Student: The target is a SUMO family protein from saccharomyceta: MSDTENTGGSPPAAEAGPKEEKGTHINVKVSDGTQEVFFKVKRNTKFRRLMEAFAKRQGTSPDTMRFLVDGGRVHADQTPEDLDMDDGDTIEAHRAQIGGCL

The starting nanobody, numbered sequentially along its chain, is: EVQLVESGGGLVQPGGSLRLSCTASGMRFPIRGMGWYRQAPGNQRELAATISSGGSTIYADSVKGRFTISRDKNTVYLQMNSLKPEDTAVYYCHLLLEYSDDIYLMYWGQGTQVTVSS

Here is the predicted structure of the unmutated complex.
Amino acid sequence: MSDTENTGGSPPAAEAGPKEEKGTHINVKVSDGTQEVFFKVKRNTKFRRLMEAFAKRQGTSPDTMRFLVDGGRVHADQTPEDLDMDDGDTIEAHRAQIGGCL
Amino acid sequence: EVQLVESGGGLVQPGGSLRLSCTASGMRFPIRGMGWYRQAPGNQRELAATISSGGSTIYADSVKGRFTISRDKNTVYLQMNSLKPEDTAVYYCHLLLEYSDDIYLMYWGQGTQVTVSS
């Protein structure tokens, strides 16, 4: 169990400034524990598309994986906006054990 | 496999200049943009400069007028003039590939140290 707060996240933090306009994209890290892939996605992008992009990079299909944000399962029809995600948030990818060829 | 090869960092006195370069290879998607992020000890990584495939540039306020970004095909350059101790950081090459109209893949290089000290 990790009780230590991480510092120095990879994506840049927004500058302090109440007048900055909200961006249409966010930086998202997807990690399967061994590799990290960084995406810049629109806030209204369906996670199905992001899951497909990550799985394609890993040489597999999204059906072989489960994706979590803060321990909660992410569903294909949701968006970063639906989950109130911020720049630098991490999606955890876990391989599901599925029979057959991969 | 995407690879980013950086060069040009080093030690320089205040007021000096350095030119960073980074060459990208192994892309399977079109380049949307390239640039440089930097990270000083104890700080978060921040944007320094980017250039899009169409030639549009973005600079952090702290470097405007002193840094110039340019790109030739798969190689991005950062000309850093009038360097200050505050510019001391590891500079990471940044590559943005267009996977689709709403998803981009982001890559960073291993970083090159820039140290500005008297």
């Amino acid at each position: 169990m990790s009780d230590t707060e991480n510092t120095g996240g990879s994506p840049p933090a927004a500058e302090a400034g109440p007048k900055e306009e909200k961006g249409t994209h966010i930086n998202v890290k997807v990690s399967d524990g061994t590799q990290e892939v960084f995406f810049k996605v629109k806030r209204n992008t369906k996670f199905r598309r992001l899951m497909e992009a990550f799985a394609k990079r890993q040489g597999t299909s999204p059906d072989t994986m489960r994706f979590l944000v803060d321990g909660g399962r992410v569903h294909a029809d949701q968006t970063p906006e639906d989950l109130d995600m911020d720049d630098g948030d991490t999606i955890e990818a876990h391989r599901a054990q599925i029979g057959g060829c991969l | 496999e995407v690879q980013l090869v950086e060069s040009g960092g080093g030690l320089v006195q205040p007021g000096g200049s350095l030119r960073l370069s980074c060459t990208a290879s192994g892309m399977r998607f079109p380049i949307r943009g390239m640039g440089w992020y930097r990270q000083a000890p104890g700080n978060q990584r921040e944007l320094a400069a980017t250039i899009s495939s169409g030639g549009s540039t973005i600079y952090a306020d702290s470097v405007k007028g002193r840094f110039t970004i340019s790109r030739d095909k798969n190689t991005v350059y950062l000309q850093m003039n009038s360097l200050k101790p505050e510019d001391t950081a590891v500079y990471y090459c940044h590559l943005l590939l267009e996977y689709s109209d709403d998803i981009y893949l982001m890559y960073w290089g291993q970083g090159t140290q820039v140290t500005v000290s008297s």

Tutor: Every structure and outcome here is a computed prediction, untested by experiment.

Student: The first mutant changes the binder's Tyr99 to Asp and Met106 to Asp, both in CDR3. How does it fare?

Tutor: It ranks far worse than the start, which remains the incumbent. Tyr99 rests on the target's helix at Ala53, while Met106 lies against target Asn27, Phe38 and Lys40 and pairs backbones with Phe38. Short, charged aspartates probably replace that packing poorly, but no reliable pose emerges to check.

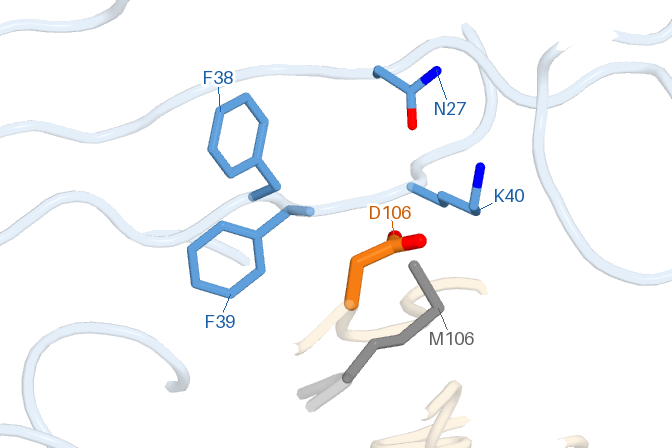
Met106 to Asp near Asn27, Phe38, Phe39 and Lys40, with the old side chain gray, the new orange and target residues blue. Each close-up shows one of several predicted models, with close polar atoms joined by dashes; the description keeps to bonds found in a majority of the models.

Student: What about Tyr99 to Asn with Asp101 to Gly?

Tutor: A large predicted loss, with no dependable pose. The changes remove the ring touching target Ala53 and Asp101's salt bridge to target Arg49. Glycine may also loosen the loop, and either change could be responsible.

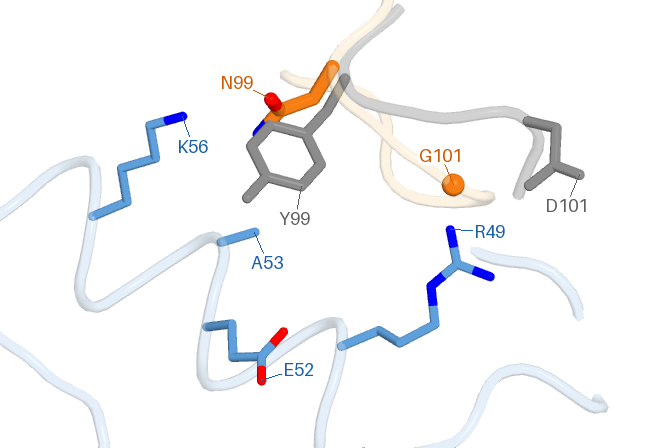
Tyr99 to Asn and Asp101 to Gly, laid onto the earlier pose, near target Arg49, Glu52, Ala53 and Lys56.

Student: And Asp102 to Asn alone?

Tutor: That ranks worse. This CDR3 aspartate pairs backbones with target Lys42, hydrogen-bonds to Thr45 and forms a salt bridge with Arg49. Asparagine has nearly the same shape but no charge, so the charge probably matters, though the mutant's placement is uncertain.

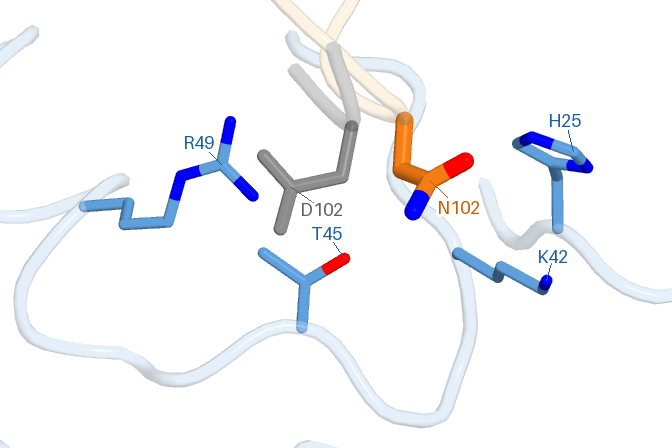
Asp102 to Asn near target His25, Lys42, Thr45 and Arg49.

Student: How about Ser100 to Gly with Ile103 to Leu?

Tutor: The modelled interface deteriorates sharply, leaving no trustworthy pose. Ser100 hydrogen-bonds to target Arg49, and Ile103 nestles between strand and helix, against target Phe39, Val41, Thr45, Arg49 and Leu50. Glycine lacks the hydroxyl, and leucine branches differently, so both are suspects.

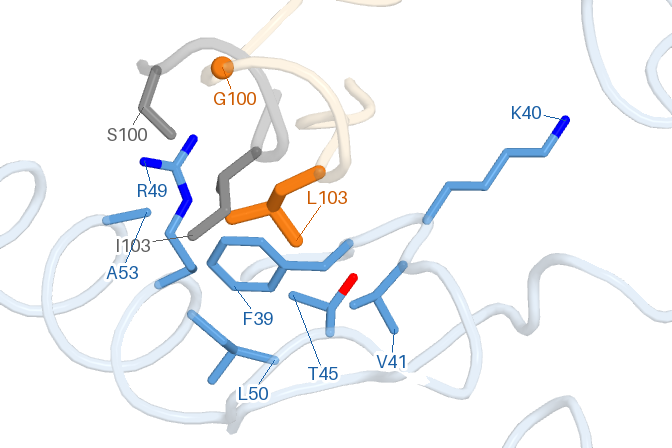
Ile103 to Leu and Ser100 to Gly near target Phe39, Val41, Thr45, Arg49 and Leu50.

Student: What do Tyr99 to Val and Tyr107 to Asp do?

Tutor: They give a predicted gain and become the incumbent. Valine still touches target Ala53, while at 107 a hydrogen bond to target Arg57 becomes a salt bridge, a plausible benefit. The binder also shifts: its Phe29 reaches target Lys56, and its Leu105 reaches Val37 and Arg57. Asp101's salt bridge goes, as do the contacts of Met106 with target Asn27 and Trp108 with target Phe38. Neither change can take sole credit.

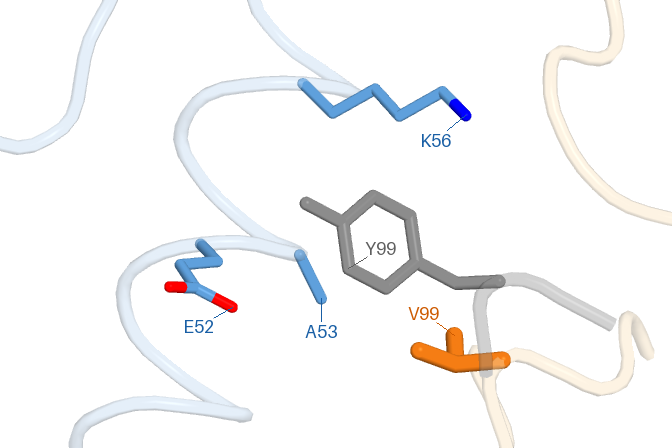
Tyr99 to Val near target Glu52, Ala53 and Lys56.

Student: Next, Tyr104 to Phe?

Tutor: It ranks about level, so the incumbent stays. Despite a shift in pose, either ring lies against target His25, and the backbone pairing with Lys40 persists. The hydroxyl appears dispensable.

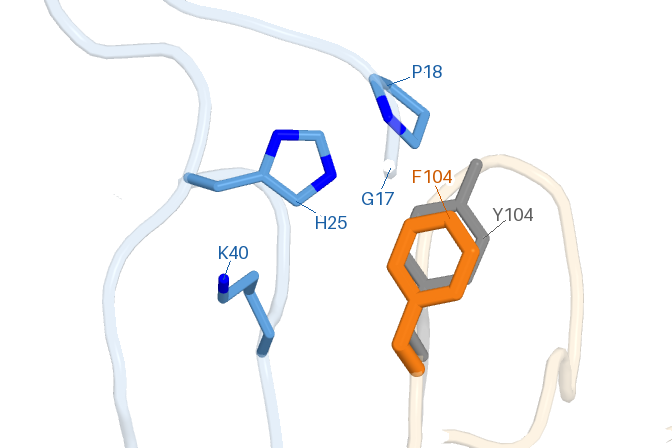
Tyr104 to Phe near target His25 and Lys40.

Student: And in CDR2, Thr50 to Phe with Ile58 to His?

Tutor: The prediction is essentially unchanged, and neither is kept. Thr50 touches Ala16 and Ile58 grazes Lys19, both in the target's N-terminal stretch. Their replacements make no lasting contact, while binder Leu47 meets target Pro18 in a shifted pose. These peripheral contacts seem to count for little.

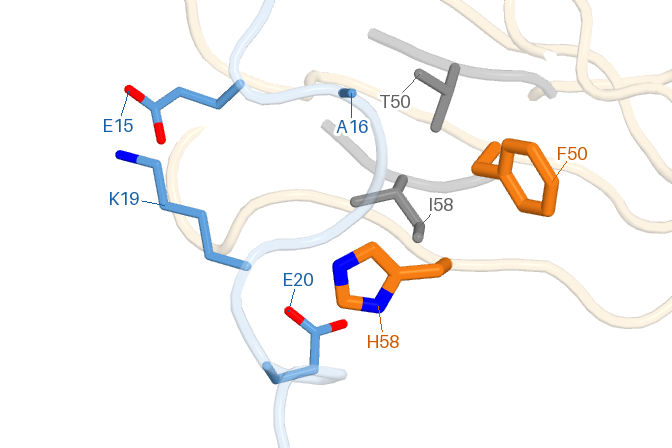
Ile58 to His and Thr50 to Phe near target Glu15, Ala16, Lys19 and Glu20.

Student: What happens with Leu105 to Phe?

Tutor: The modelled interface improves, making this the incumbent. Phenylalanine keeps leucine's contacts with target Val37, Phe39 and Arg57 and adds Ala53, which binder Val99 relinquishes. The larger ring probably fills the space between strand and helix better. Binder Met106 also regains target Asn27, and framework Trp108 regains Phe38.

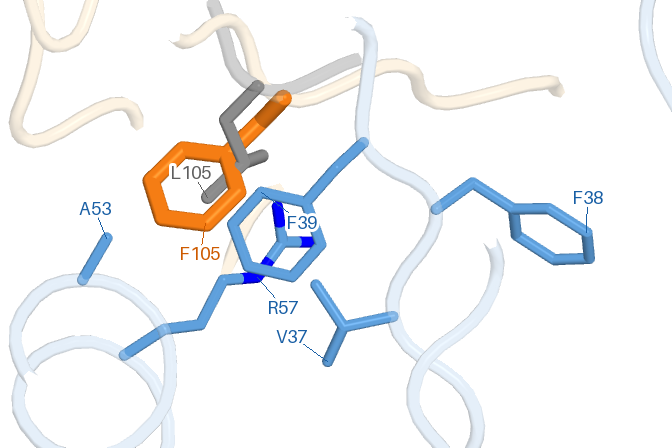
Leu105 to Phe near target Val37, Phe38, Phe39, Ala53 and Arg57.

Student: Then Phe29 to Gln, in CDR1, with Ile103 to Ser?

Tutor: This is expected to be a much weaker binder. Position 29 trades packing on target Lys56 for a hydrogen bond to Ala53's backbone. Serine touches target Phe39 and Val41 but loses Thr45, Arg49 and Leu50, probably being too small and polar for that pocket. As the binder moves, Ser100 and Asp102 let go of Arg49 and Tyr104 leaves His25. New packing by binder Arg28 and Val99 apparently cannot compensate.

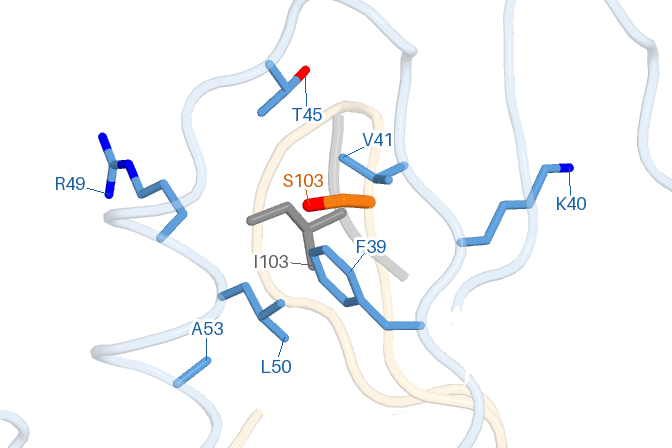
Ile103 to Ser near target Phe39, Val41, Thr45, Arg49 and Leu50.

Student: How does Ile58 to Val with Asp107 to Gln rank?

Tutor: Far worse. The salt bridge to target Arg57 becomes a neutral hydrogen bond, the pose shifts, and binder Met106 slips off target Phe39. Position 58 only goes from no stable contact to brushing target Gly17, so the lost charge is the likelier cause.

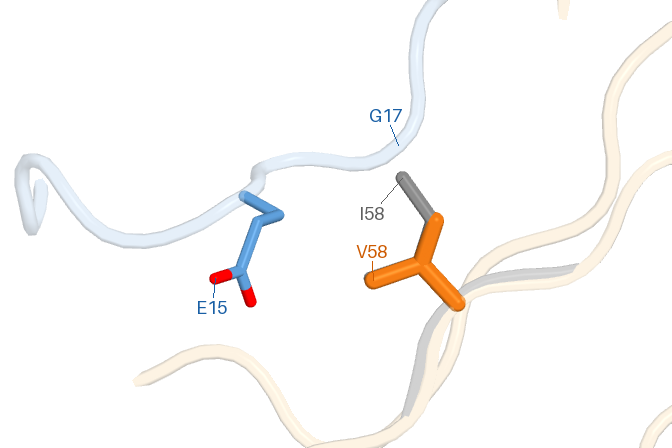
Ile58 to Val near target Glu15 and Gly17, with the old binder laid onto the new pose.

Student: What of Ile103 to Phe with Asp107 to Glu?

Tutor: The predicted loss is large, and the model cannot place the binder with confidence. A ring may crowd the pocket at target Phe39 and Leu50. Glutamate keeps the charge that pairs with target Arg57 but has a longer reach. The two effects cannot be separated.

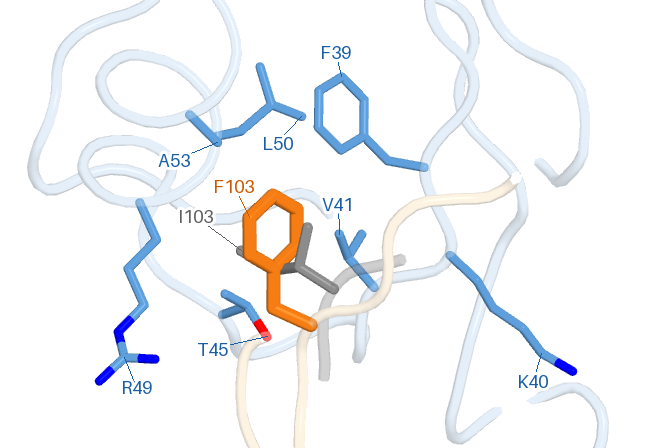
Ile103 to Phe near target Phe39, Val41, Thr45, Arg49 and Leu50.

Student: And Val99 to Tyr with Met106 to Gln?

Tutor: That ranks better and takes over as incumbent. Valine only skims target Ala53, whereas the restored tyrosine, in a shifted pose, covers Ala53 and Lys56. Glutamine keeps methionine's packing along target Phe38, Phe39 and Lys40 and its backbone pairing, while adding hydrogen bonds to Asn27 and Phe39's backbone. A long side chain with a polar tip seems to suit this strand, though both changes may contribute.

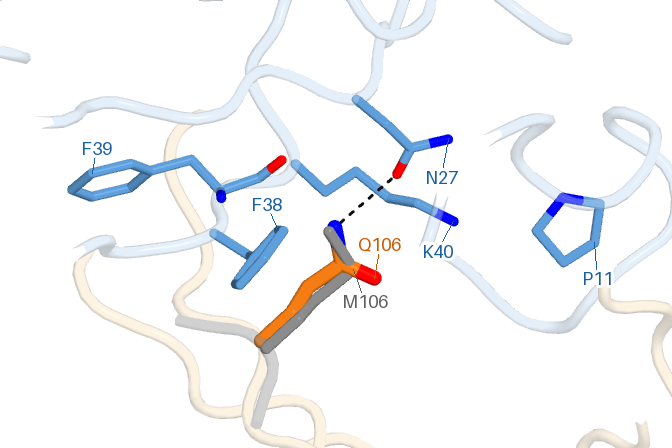
Met106 to Gln near target Asn27, Phe38, Phe39 and Lys40.

Student: What about Leu96 to Phe with Tyr99 to Asn?

Tutor: It ranks far worse and yields no convincing pose. Leu96, early in CDR3, leans on target Lys40, where a ring may fit awkwardly. Asparagine probably cannot match tyrosine's coverage of target Ala53 and Lys56.

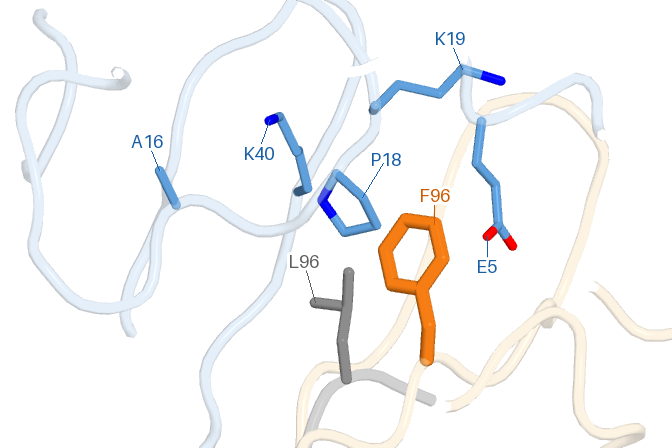
Leu96 to Phe near target Ala16, Pro18, Lys19 and Lys40.

Student: Asp107 to Arg, on its own?

Tutor: The modelled interface deteriorates badly. A positive charge now sits beside target Arg57 in place of the salt bridge, and the pose moves. With only one change, this is good evidence that charge matters here.

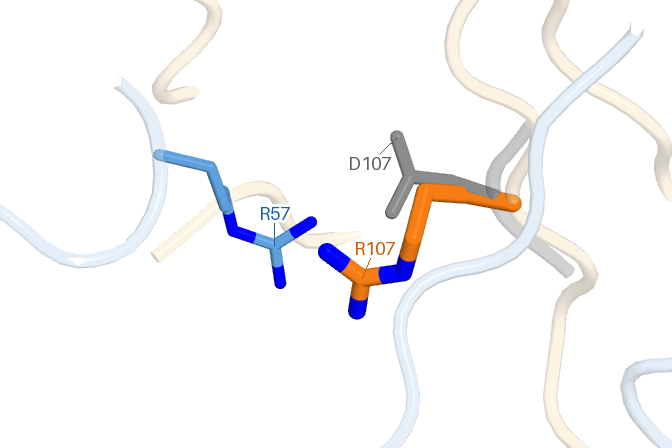
Asp107 to Arg near target Arg57, with the old binder laid onto the new pose.

Student: How do Leu96 to Glu and Ile103 to Lys fare?

Tutor: They bring a large predicted loss, with no settled pose. Glutamate might in principle pair with target Lys40, which leucine packs against. But lysine would put a charge among target Phe39 and Leu50, next to positive Arg49, which looks the greater liability.

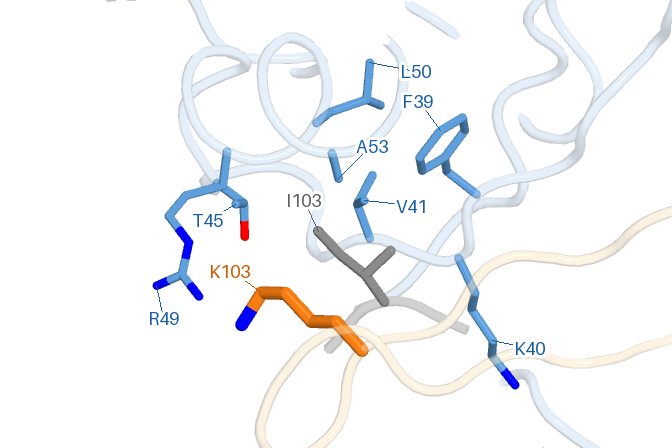
Ile103 to Lys near target Phe39, Val41, Thr45, Arg49 and Leu50.

Student: And Arg32 to Lys with Phe105 to Ile?

Tutor: A weaker binder is expected. Position 32, in CDR1, has no persistent target contact either way. Isoleucine keeps target Phe39 but loses Val37, Ala53 and Arg57, and binder Gln106 comes off Phe39 as the pose shifts. The missing ring is the probable cause.

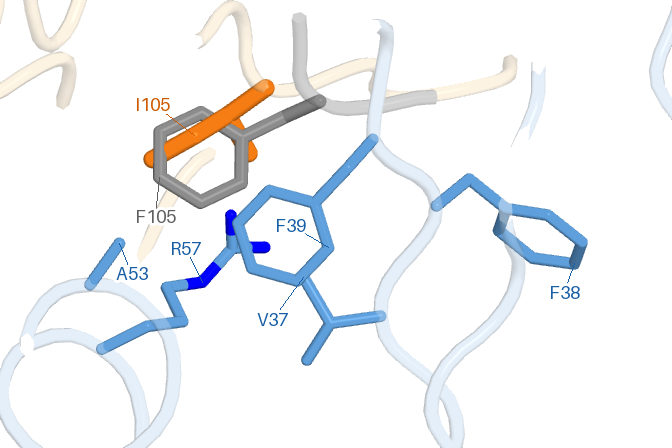
Phe105 to Ile near target Val37, Phe38, Phe39, Ala53 and Arg57.

Student: What about Arg32 to Gly with Tyr104 to Asp?

Tutor: That ranks worse. Position 32 again stays clear of the target. Aspartate preserves the backbone pairing with target Lys40 but loses the packing on His25. The shifted binder gains contacts, with Arg45 on target Pro11, Ile103 on Val41 and Asp101 bridging to Arg49, yet these fall short. Since phenylalanine is tolerated at 104, the ring may be what counts.

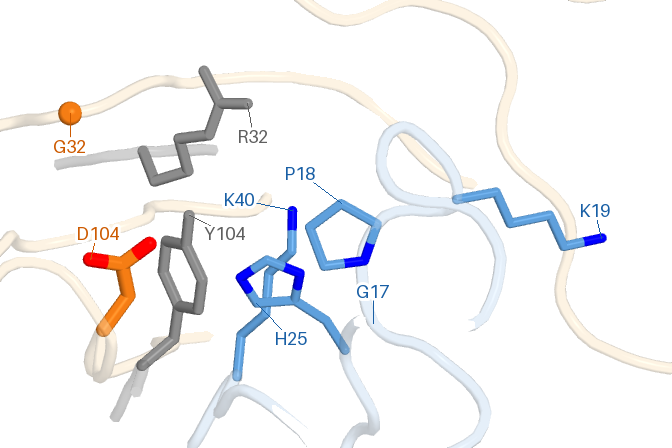
Tyr104 to Asp and Arg32 to Gly near target His25 and Lys40.

Student: What does Leu96 to Phe do by itself?

Tutor: It gives a predicted loss. The ring still touches target Lys40, but the pose shifts and binder Gln106 loses its packing on that lysine, perhaps through crowding. The loss is smaller than when Tyr99 to Asn accompanies it, suggesting that the asparagine does harm of its own.

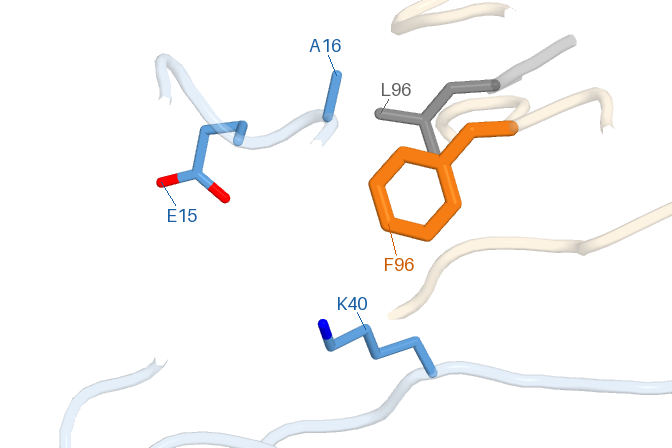
Leu96 to Phe near target Glu15, Ala16 and Lys40.

Student: And Ile58 to Asn with Ile103 to Lys?

Tutor: This ranks far worse, without a reliable pose. Ile58 has no regular target contact to lose, so suspicion falls on lysine entering the pocket at target Phe39 and Leu50. Both mutants carrying it fare similarly, although neither isolates it.

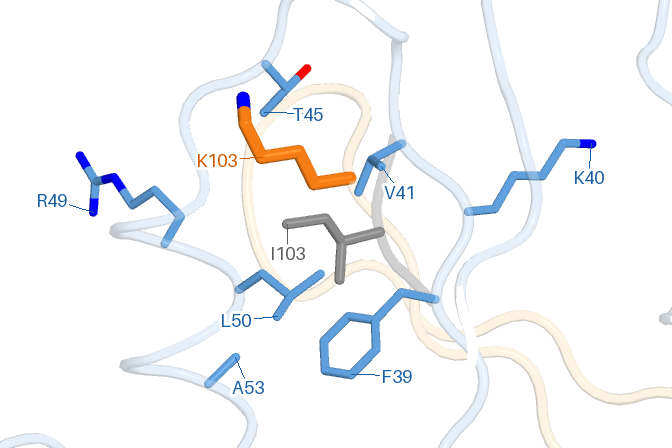
Ile103 to Lys near target Phe39, Val41, Thr45, Arg49 and Leu50.

Student: Which design comes out best overall?

Tutor: The incumbent carrying Leu105 to Phe, Met106 to Gln and Tyr107 to Asp, with Tyr99 restored. It ranks far better than the start, and its interface is predicted with confidence. Its sequence is: EVQLVESGGGLVQPGGSLRLSCTASGMRFPIRGMGWYRQAPGNQRELAATISSGGSTIYADSVKGRFTISRDKNTVYLQMNSLKPEDTAVYYCHLLLEYSDDIYFQDWGQGTQVTVSS

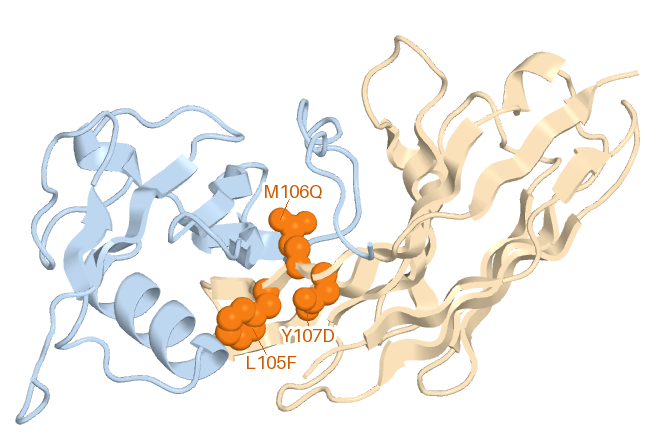
The final complex, with the target pale blue, the binder pale orange and side chains that differ from the start as orange spheres.

Student: So what does this target want from a binder?

Tutor: The predictions favor a CDR3 that pairs its backbone with the target's strand, binder 102, 104 and 106 against target Lys42, Lys40 and Phe38. Between that strand and the helix, they favor hydrophobic side chains: isoleucine at 103 and phenylalanine at 105. Every mutant replacing Ile103 ranks far worse, though each carries a second change.

Aspartates at binder 102 and 107 meet target Arg49 and Arg57, with Ser100 also holding Arg49. Glutamine at 106 offers both packing and hydrogen bonds, a ring at 104 covers target His25, and leucine at 96 suits Lys40. Binder Tyr99 and Phe29 rest on the helix, and Trp108 on target Phe38.

The predictions argue against removing either of those negative charges, placing a positive one at 107, putting polar or charged groups at 103, shrinking 105 or adding a ring at 96. CDR2 contacts with the target's N-terminal stretch appear to offer little.